# Fitting a minibinder to dynein light chain, mutation by mutation

A phenylalanine sits at the start of an exposed beta strand on cytoplasmic dynein light chain 1, here from the insect group Neoptera. That strand and the surface beside it form the site for a 93-residue minibinder.

The target sequence: MSDRKAVIKNADMSEEMQQDAVDCATQALEKYNIEKDIAAYIKKEFDKKYNPTWHCIVGRNFGSYVTHETRHFIYFYLGQVAILLFKSG

The starting binder: PPPAFPSEKLDRFVELFTDFMQAAERSDGTRATFRRLALRFAADVKAVFPDHDVRYRIEKKGKKLVLSLRIEAPSGAQIEISRSVEAGPGENQ

The predicted pose of the binder on its target:
Amino acid sequence: MSDRKAVIKNADMSEEMQQDAVDCATQALEKYNIEKDIAAYIKKEFDKKYNPTWHCIVGRNFGSYVTHETRHFIYFYLGQVAILLFKSG
Amino acid sequence: PPPAFPSEKLDRFVELFTDFMQAAERSDGTRATFRRLALRFAADVKAVFPDHDVRYRIEKKGKKLVLSLRIEAPSGAQIEISRSVEAGPGENQ
Repeated sequence: MSDRKAVIKNADMSEEMQQDAVDCATQALEKYNIEKDIAAYIKKEFDKKYNPTWHCIVGRNFGSYVTHETRHFIYFYLGQVAILLFKSG
Repeated sequence: PPPAFPSEKLDRFVELFTDFMQAAERSDGTRATFRRLALRFAADVKAVFPDHDVRYRIEKKGKKLVLSLRIEAPSGAQIEISRSVEAGPGENQ
């Protein structure tokens, strides 16, 4: 049984989009072990579903802050993994 | 006005930070090695954003080595990131 807990730290996007981000990250973590590959998977899925251009950073022990120049972003934990996903423009 | 963080430059920044995180995690945990990796990353970030104010700090906080870096556009828009790793045994530099 997976016990990865999603904790949304900061978000500027619809609740539906936030849930998609968590679901997408869950799938990525099940498929890939390397953080770079996890990030690439999430970005590709969001580019497909919500149009380019998304940027994704996956890692541990990193902090982030992005100002309101960025549209649509979410910073969340899934277990011990931190995920920053945001759209440029 | 042009975007503070163009998409192509953000793609490059994400790649650079991801590579730094991986390299720092796999390093020997010495302050000298972490500083070398962090300085190279900061220089690469400055090259991607030559018109932005790129500031960084490298420090040891207890048993952790920490890089903090901020990129600030002329407009005031900013990206801040930090990354920590465990310092190797006996490291004091």

The binder's third strand pairs with the target's backbone from Asn61 to Thr67, while its first helix lies across target residues including His55, Ile57, Phe62 and Phe86. All structures and binding effects described here are predicted by computer, and none was measured in a laboratory. Each mutant is built on the best design so far, the current lead, and compared with it.

## 1. What does Ile79 to Met do?

Ile79 to Met leaves predicted binding about the same. On the binder's third strand, isoleucine grazes target Tyr65, whereas methionine rests against target Val66. Trading one hydrophobic side chain for another brings no clear advantage, so Ile79 stays.

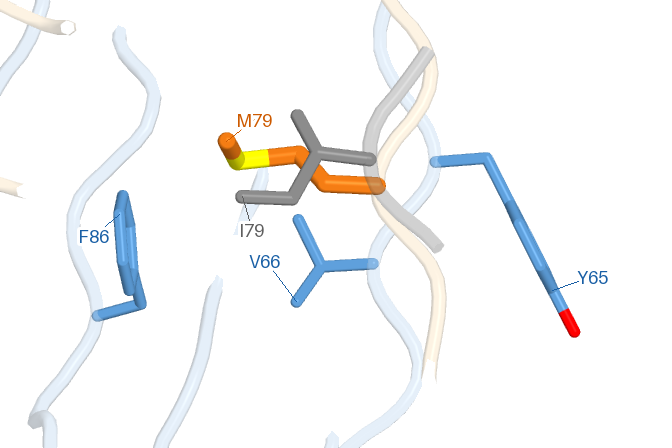
Binder Ile79 to Met, with the old side chain in gray, the new one in orange, and target Tyr65, Val66 and Phe86 in blue. Here and below, any dashes link polar atoms that lie close in one sampled model; the text follows the consensus of the predictions, so the two can differ.

## 2. How does Arg83 to Phe fare?

Arg83 to Phe is predicted to improve binding greatly. The arginine, also on the third strand, hydrogen-bonds to the backbone of target Arg60. Phenylalanine gives that up and lies against target Asn61 and Phe62. Elsewhere, binder Gln78 gains a hydrogen bond to target Thr67, binder Ser7 loses its bond to target Ser88, and binder Glu25 comes near target Glu35.

An aromatic ring beside Phe62 plausibly offers more than a polar bond that competes with water. This mutant becomes the current lead.

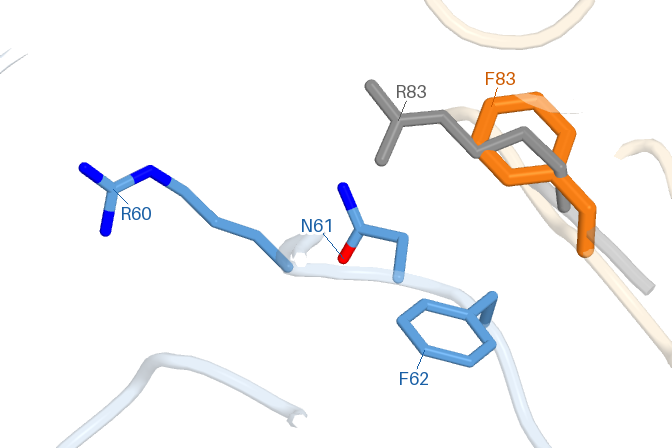
Binder Arg83 to Phe, beside target Arg60, Asn61 and Phe62.

## 3. What comes of Glu80 to Val?

Glu80 to Val performs about as well as the current lead in silico. Both residues pair backbone to backbone with target Tyr65 and lean on it, although the bond from this position's backbone to target Ser64 is lost. Valine generally suits strands, but it is not adopted here.

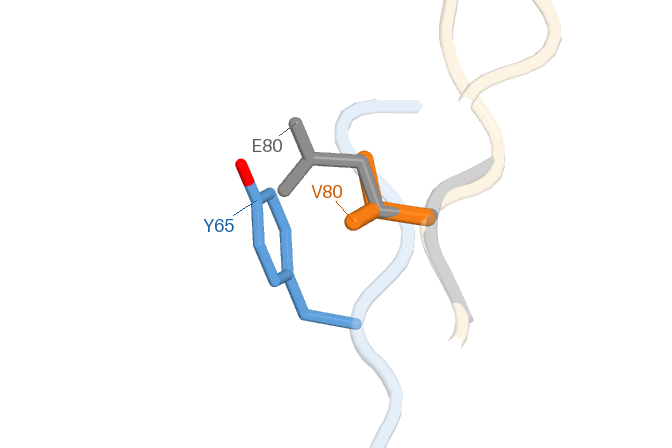
Binder Glu80 to Val, next to target Tyr65.

## 4. What happens with Phe5 to Ser, Ile81 to Thr and Phe83 to Ile?

Together, these mutations underperform by a wide margin in silico. In the binder's opening loop, Ser5 loses the light touch that phenylalanine has on target Ser88. On the strand, Ile81 only skims target Gly63 and Ser64, while Thr81 bonds to the Gly63 backbone and sits against Ser64. Binder Ile83 scarcely reaches target Asn61 and Phe62.

Losing the ring at 83 is a reasonable suspect, but the three effects cannot be separated. None of the mutations is kept.

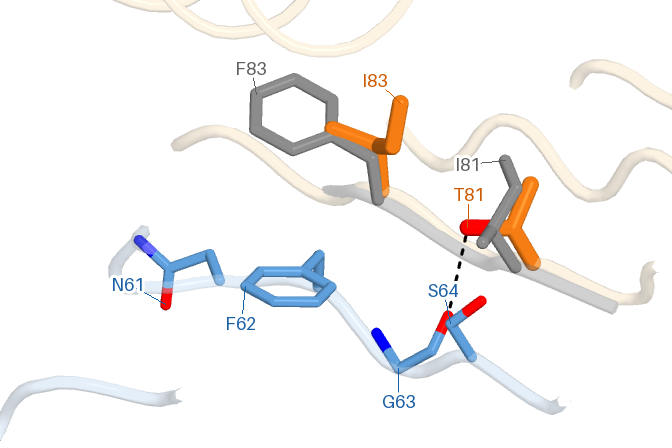
Binder Ile81 to Thr and Phe83 to Ile, with target Asn61, Phe62, Gly63 and Ser64.

## 5. What is the effect of Val14 to Phe?

Val14 to Phe is predicted to impair binding severely. Valine, on the binder's first helix, contacts target Ile57, and phenylalanine reaches target His55, Leu84 and Phe86 as well. Touching more of the target need not mean fitting better, and the ring may be too bulky for the helix to settle comfortably. Val14 stays.

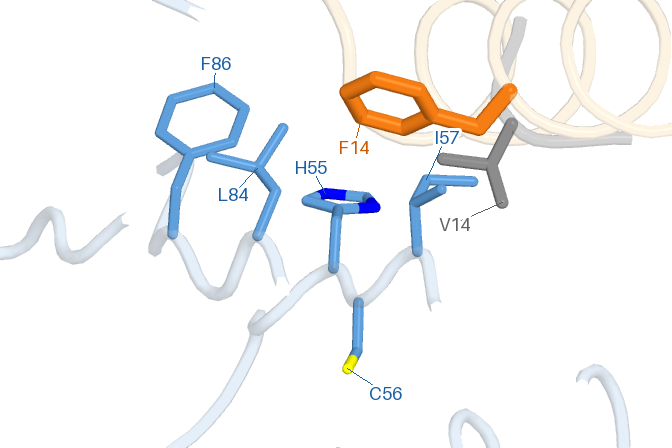
Binder Val14 to Phe, among target His55, Cys56, Ile57, Leu84 and Phe86.

## 6. How does Glu80 to Arg compare?

Glu80 to Arg makes no appreciable difference to predicted binding. Arginine keeps the backbone pairing and packing with target Tyr65, though the bond to target Ser64 drops out. Since reversing the charge matters so little, this strand position probably works mainly through its backbone. The current lead stands.

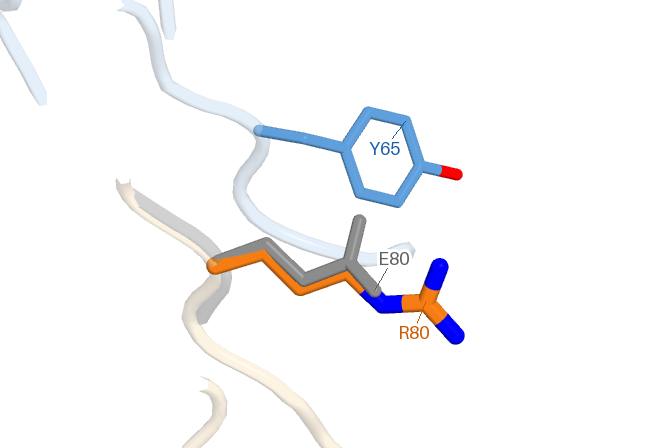
Binder Glu80 to Arg, alongside target Tyr65.

## 7. What follows from Phe17 to Ile?

The Phe17 to Ile mutant underperforms badly in silico. From the first helix, phenylalanine spans target Ile57 and Phe62, but the shorter isoleucine reaches only Ile57. Target Lys36 also loses its packing with binder Thr18 and its salt bridge with binder Asp19, suggesting that the ring helps seat this whole stretch of helix. Phe17 is retained.

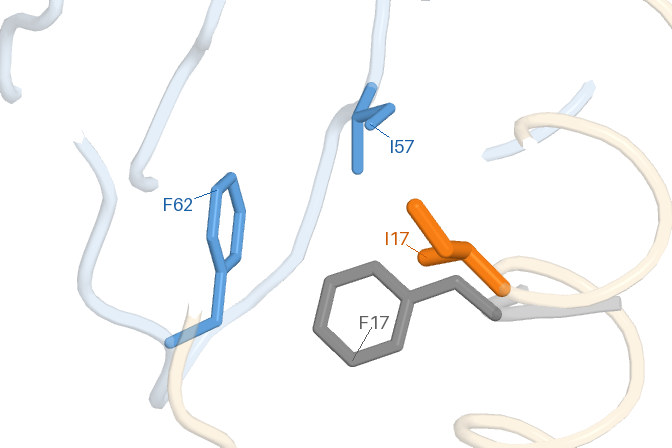
Binder Phe17 to Ile, facing target Ile57 and Phe62.

## 8. What does Leu10 to Thr do?

Leu10 to Thr outperforms the current lead in silico. Threonine preserves this helix position's contacts with target His55 and Phe86 and adds target Ser88, while nearby binder Ser7 regains its hydrogen bond to Ser88. A small, partly polar side chain may suit this border between aromatic and polar residues. Thr10 joins Phe83 in the current lead.

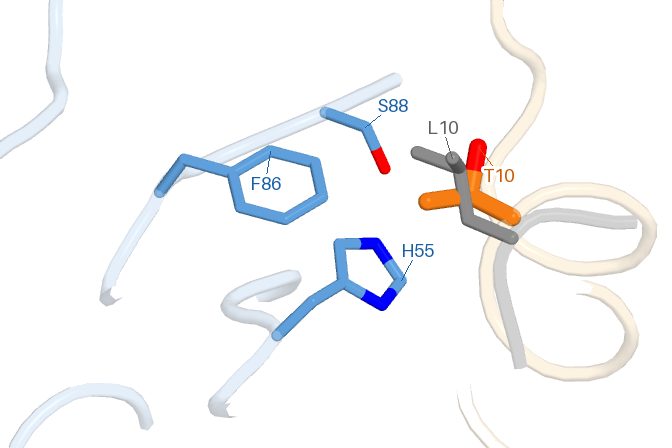
Binder Leu10 to Thr, near target His55, Phe86 and Ser88.

## 9. How does Glu80 to Val fare alongside Thr10?

Predicted binding hardly moves with Glu80 to Val. The binder's backbone keeps its bonds to target Ser64 and Tyr65, and valine adds some packing against Tyr65. The strand pairing again seems indifferent to the side chain, and the mutation is set aside.

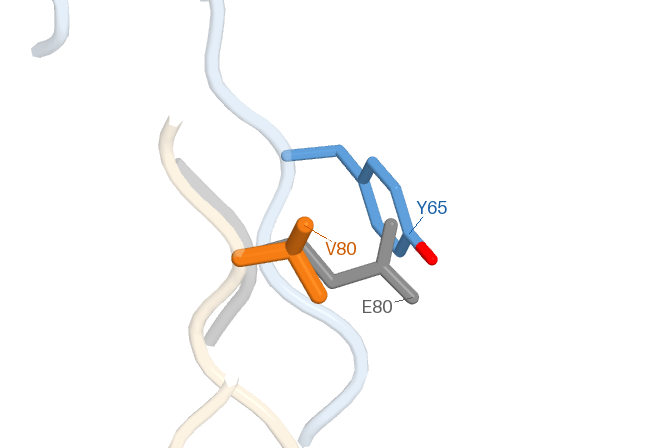
Binder Glu80 to Val, shown with target Tyr65.

## 10. What comes of Ser75 to His?

Ser75 to His comes out roughly level with the current lead in silico. The serine, in a binder loop, just brushes target Glu69, and histidine finds no lasting contact. There appears to be little at stake on this fringe of the interface, and Ser75 stays.

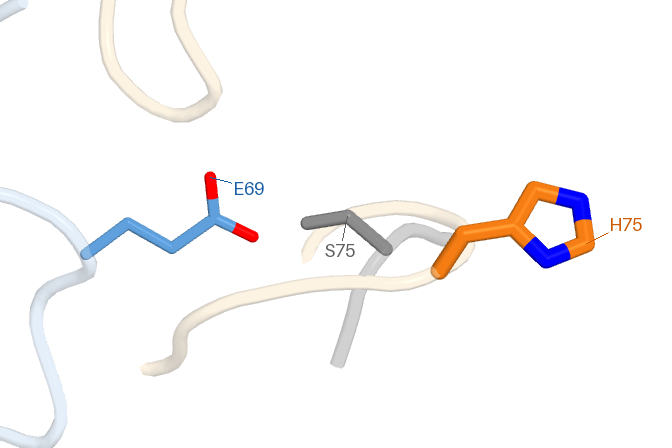
Binder Ser75 to His, shown with target Glu69.

## 11. What happens with Phe17 to His?

Phe17 to His is predicted to impair binding sharply. The mutant cannot be placed reliably on the target, so its contacts are unknown. Histidine is aromatic but smaller and more polar than phenylalanine, which probably makes it a poor partner for hydrophobic target Ile57 and Phe62. It is dropped.

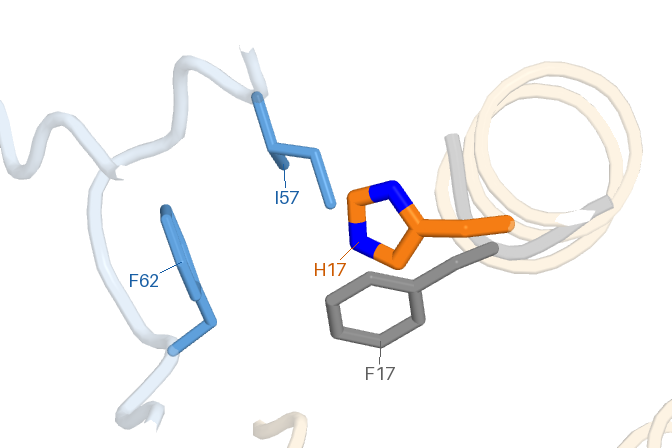
Binder Phe17 to His, laid onto the earlier design's pose, with target Ile57 and Phe62.

## 12. What do Thr10 to Leu, His52 to Ala and Glu80 to Val do together?

The combination is predicted to improve binding, and all three mutations enter the current lead. Restored Leu10 contacts target His55 and Phe86 but not Ser88. Val80 keeps the backbone bonds to target Ser64 and Tyr65. Binder position 52, in a loop, has no persistent target contact as either residue.

Elsewhere, binder Ala4 and Ala77 settle against target Thr67, binder Ser7 shifts its bond to the backbone of target Ser88, and binder Ile79 leaves target Phe86.

This design differs from mutant 3, which brought no gain, only by His52 to Ala. That indirectly points to the alanine, perhaps acting through the binder's own fold, though the contacts do not show how.

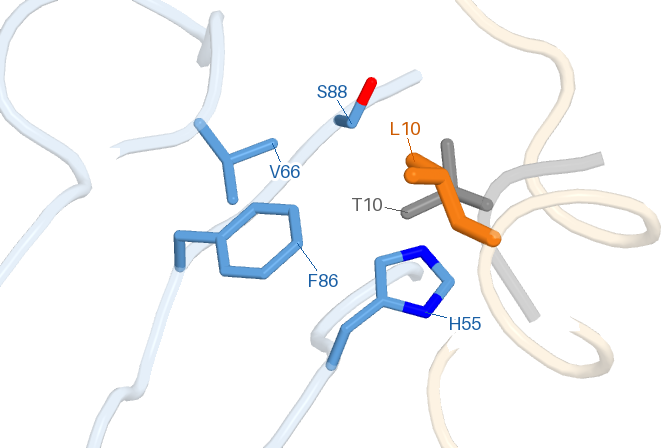
Binder Thr10 to Leu, with target His55, Val66, Phe86 and Ser88.

## 13. What is the effect of Ser7 to Lys?

Ser7 to Lys underperforms in silico. Early in the first helix, either residue touches target Thr53, but lysine lacks serine's hydrogen bond to the backbone of target Ser88. Binder Ala4 also parts from target Thr67. A short hydroxyl side chain likely fits here better than a long, charged one, and Ser7 remains.

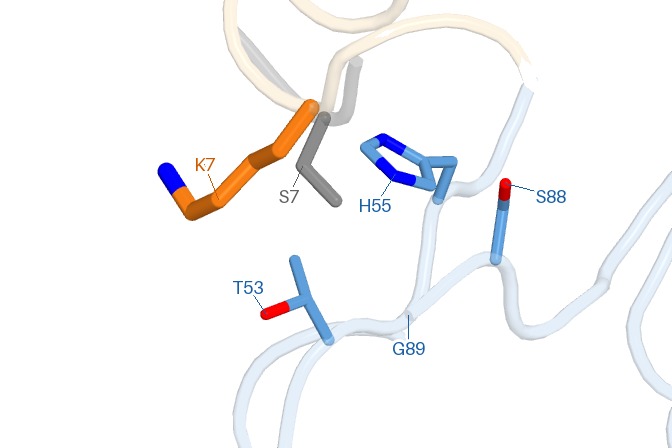
Binder Ser7 to Lys, near target Thr53, His55, Ser88 and Gly89.

## 14. How does Glu25 to Asn compare?

Glu25 to Asn is predicted to impair binding. The glutamate, on the first helix, lies near the similarly charged target Glu35, while asparagine makes no stable contact. Removing that repulsion might be expected to help, so the local contacts do not explain the result. The contact between binder Ala4 and target Thr67 is lost here too. Glu25 stays.

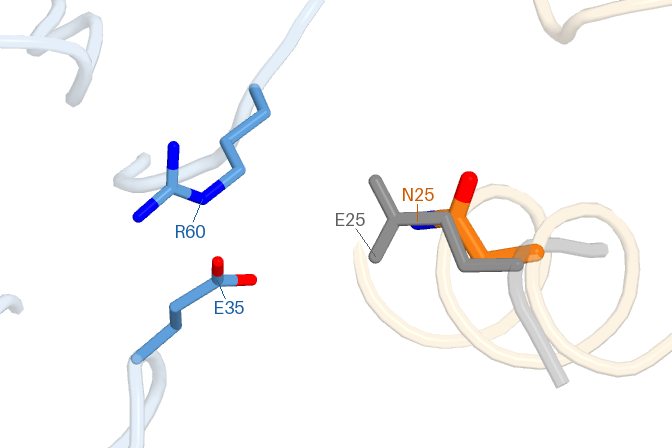
Binder Glu25 to Asn, with target Glu35 and Arg60.

## 15. What follows from Phe17 to Trp?

In silico, Phe17 to Trp underperforms heavily. Tryptophan still meets target Ile57 and Phe62 and extends to target Ser64 and Leu84, while binder Ala4 loses target Thr67. The larger ring may crowd the interface. With isoleucine and histidine also faring poorly, this position seems to need both the size and the nonpolar character of phenylalanine, which is kept.

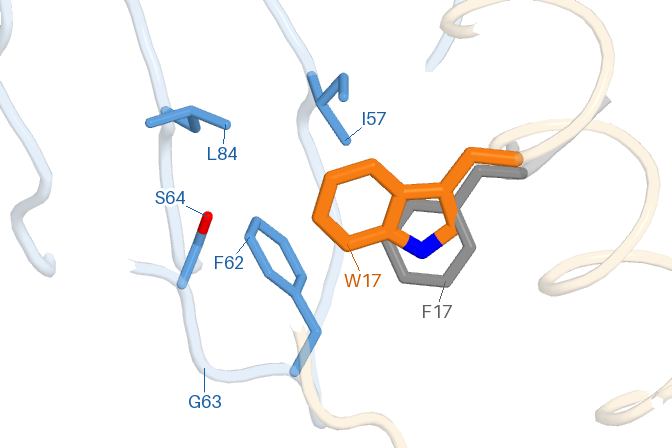
Binder Phe17 to Trp, among target Ile57, Phe62, Gly63, Ser64 and Leu84.

## 16. What does Gln78 to Glu do?

Gln78 to Glu leaves computed binding essentially unchanged. This strand position keeps its backbone bonds to target Thr67, and glutamate adds contact with target Tyr65. Those bonds need no particular side chain, which may explain why the charge is tolerated. The current lead keeps Gln78.

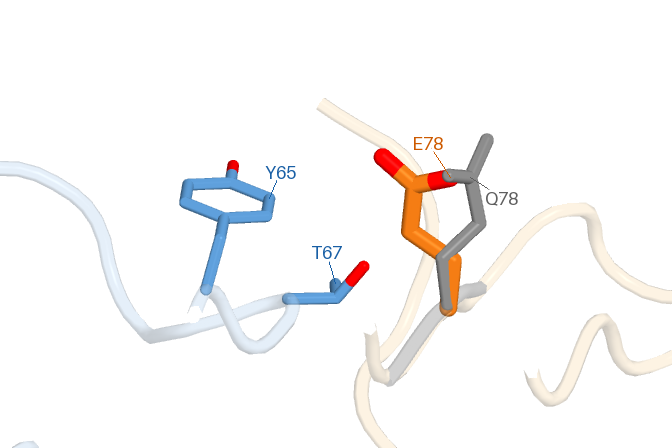
Binder Gln78 to Glu, beside target Tyr65 and Thr67.

## 17. How does Ser82 to Glu fare?

The Ser82 to Glu mutant roughly matches the current lead in silico. The serine side chain's hydrogen bond to the backbone of target Gly63 disappears, but the strand pairing with Gly63 holds. The hydroxyl looks dispensable, though glutamate offers no gain and is not carried forward.

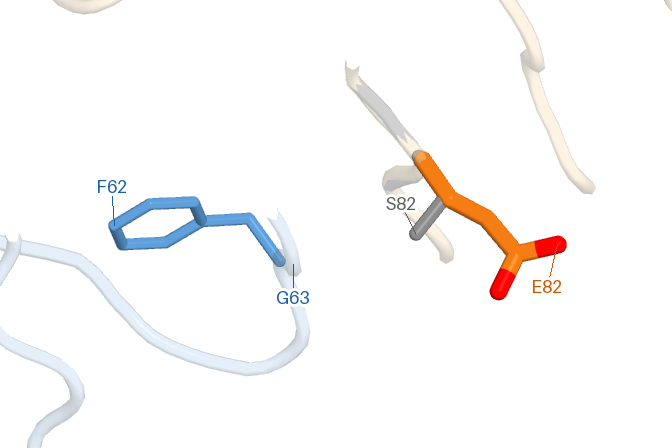
Binder Ser82 to Glu, next to target Phe62 and Gly63.

## What does this target want from a binder?

The best design overall is mutant 12: PPPAFPSEKLDRFVELFTDFMQAAERSDGTRATFRRLALRFAADVKAVFPDADVRYRIEKKGKKLVLSLRIEAPSGAQIVISFSVEAGPGENQ

It differs from the start by His52 to Ala, Glu80 to Val and Arg83 to Phe. It far outperforms the starting binder in silico, and its interface is modelled with confidence.

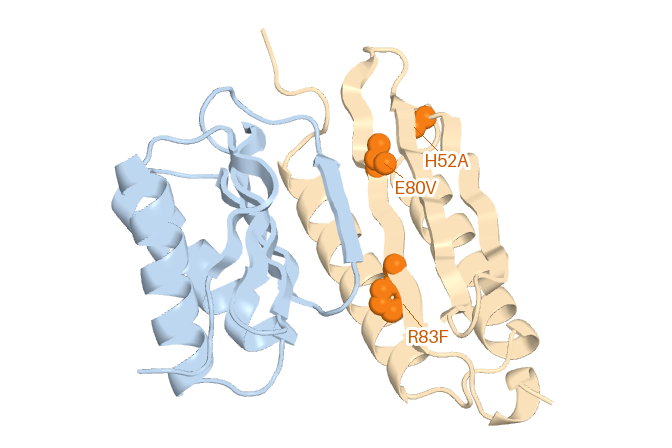
The final complex, with the target in pale blue, the binder in pale orange and the side chains that differ from the start as orange spheres.

The predictions favor a binder strand paired along target Asn61 to Thr67 through the backbones of positions 78, 80, 82 and 84. The side chains tried at 78, 80 and 82 make little difference on their own. Side chains matter much more around target Phe62, where phenylalanine is favored at both binder positions 17 and 83.

Along the binder's helix, the predictions favor compact valine at 14 against target Ile57, leucine or threonine at 10 against target His55 and Phe86, and serine at 7 near target Ser88. The best design also retains the hydrogen bond from binder Asp11 to target His55 and the salt bridge from binder Asp19 to target Lys36, though neither position was varied.

The binder changes to avoid, according to the predictions, are a bulky ring at 14, a smaller, more polar or larger substitute for Phe17, lysine at 7 and asparagine at 25.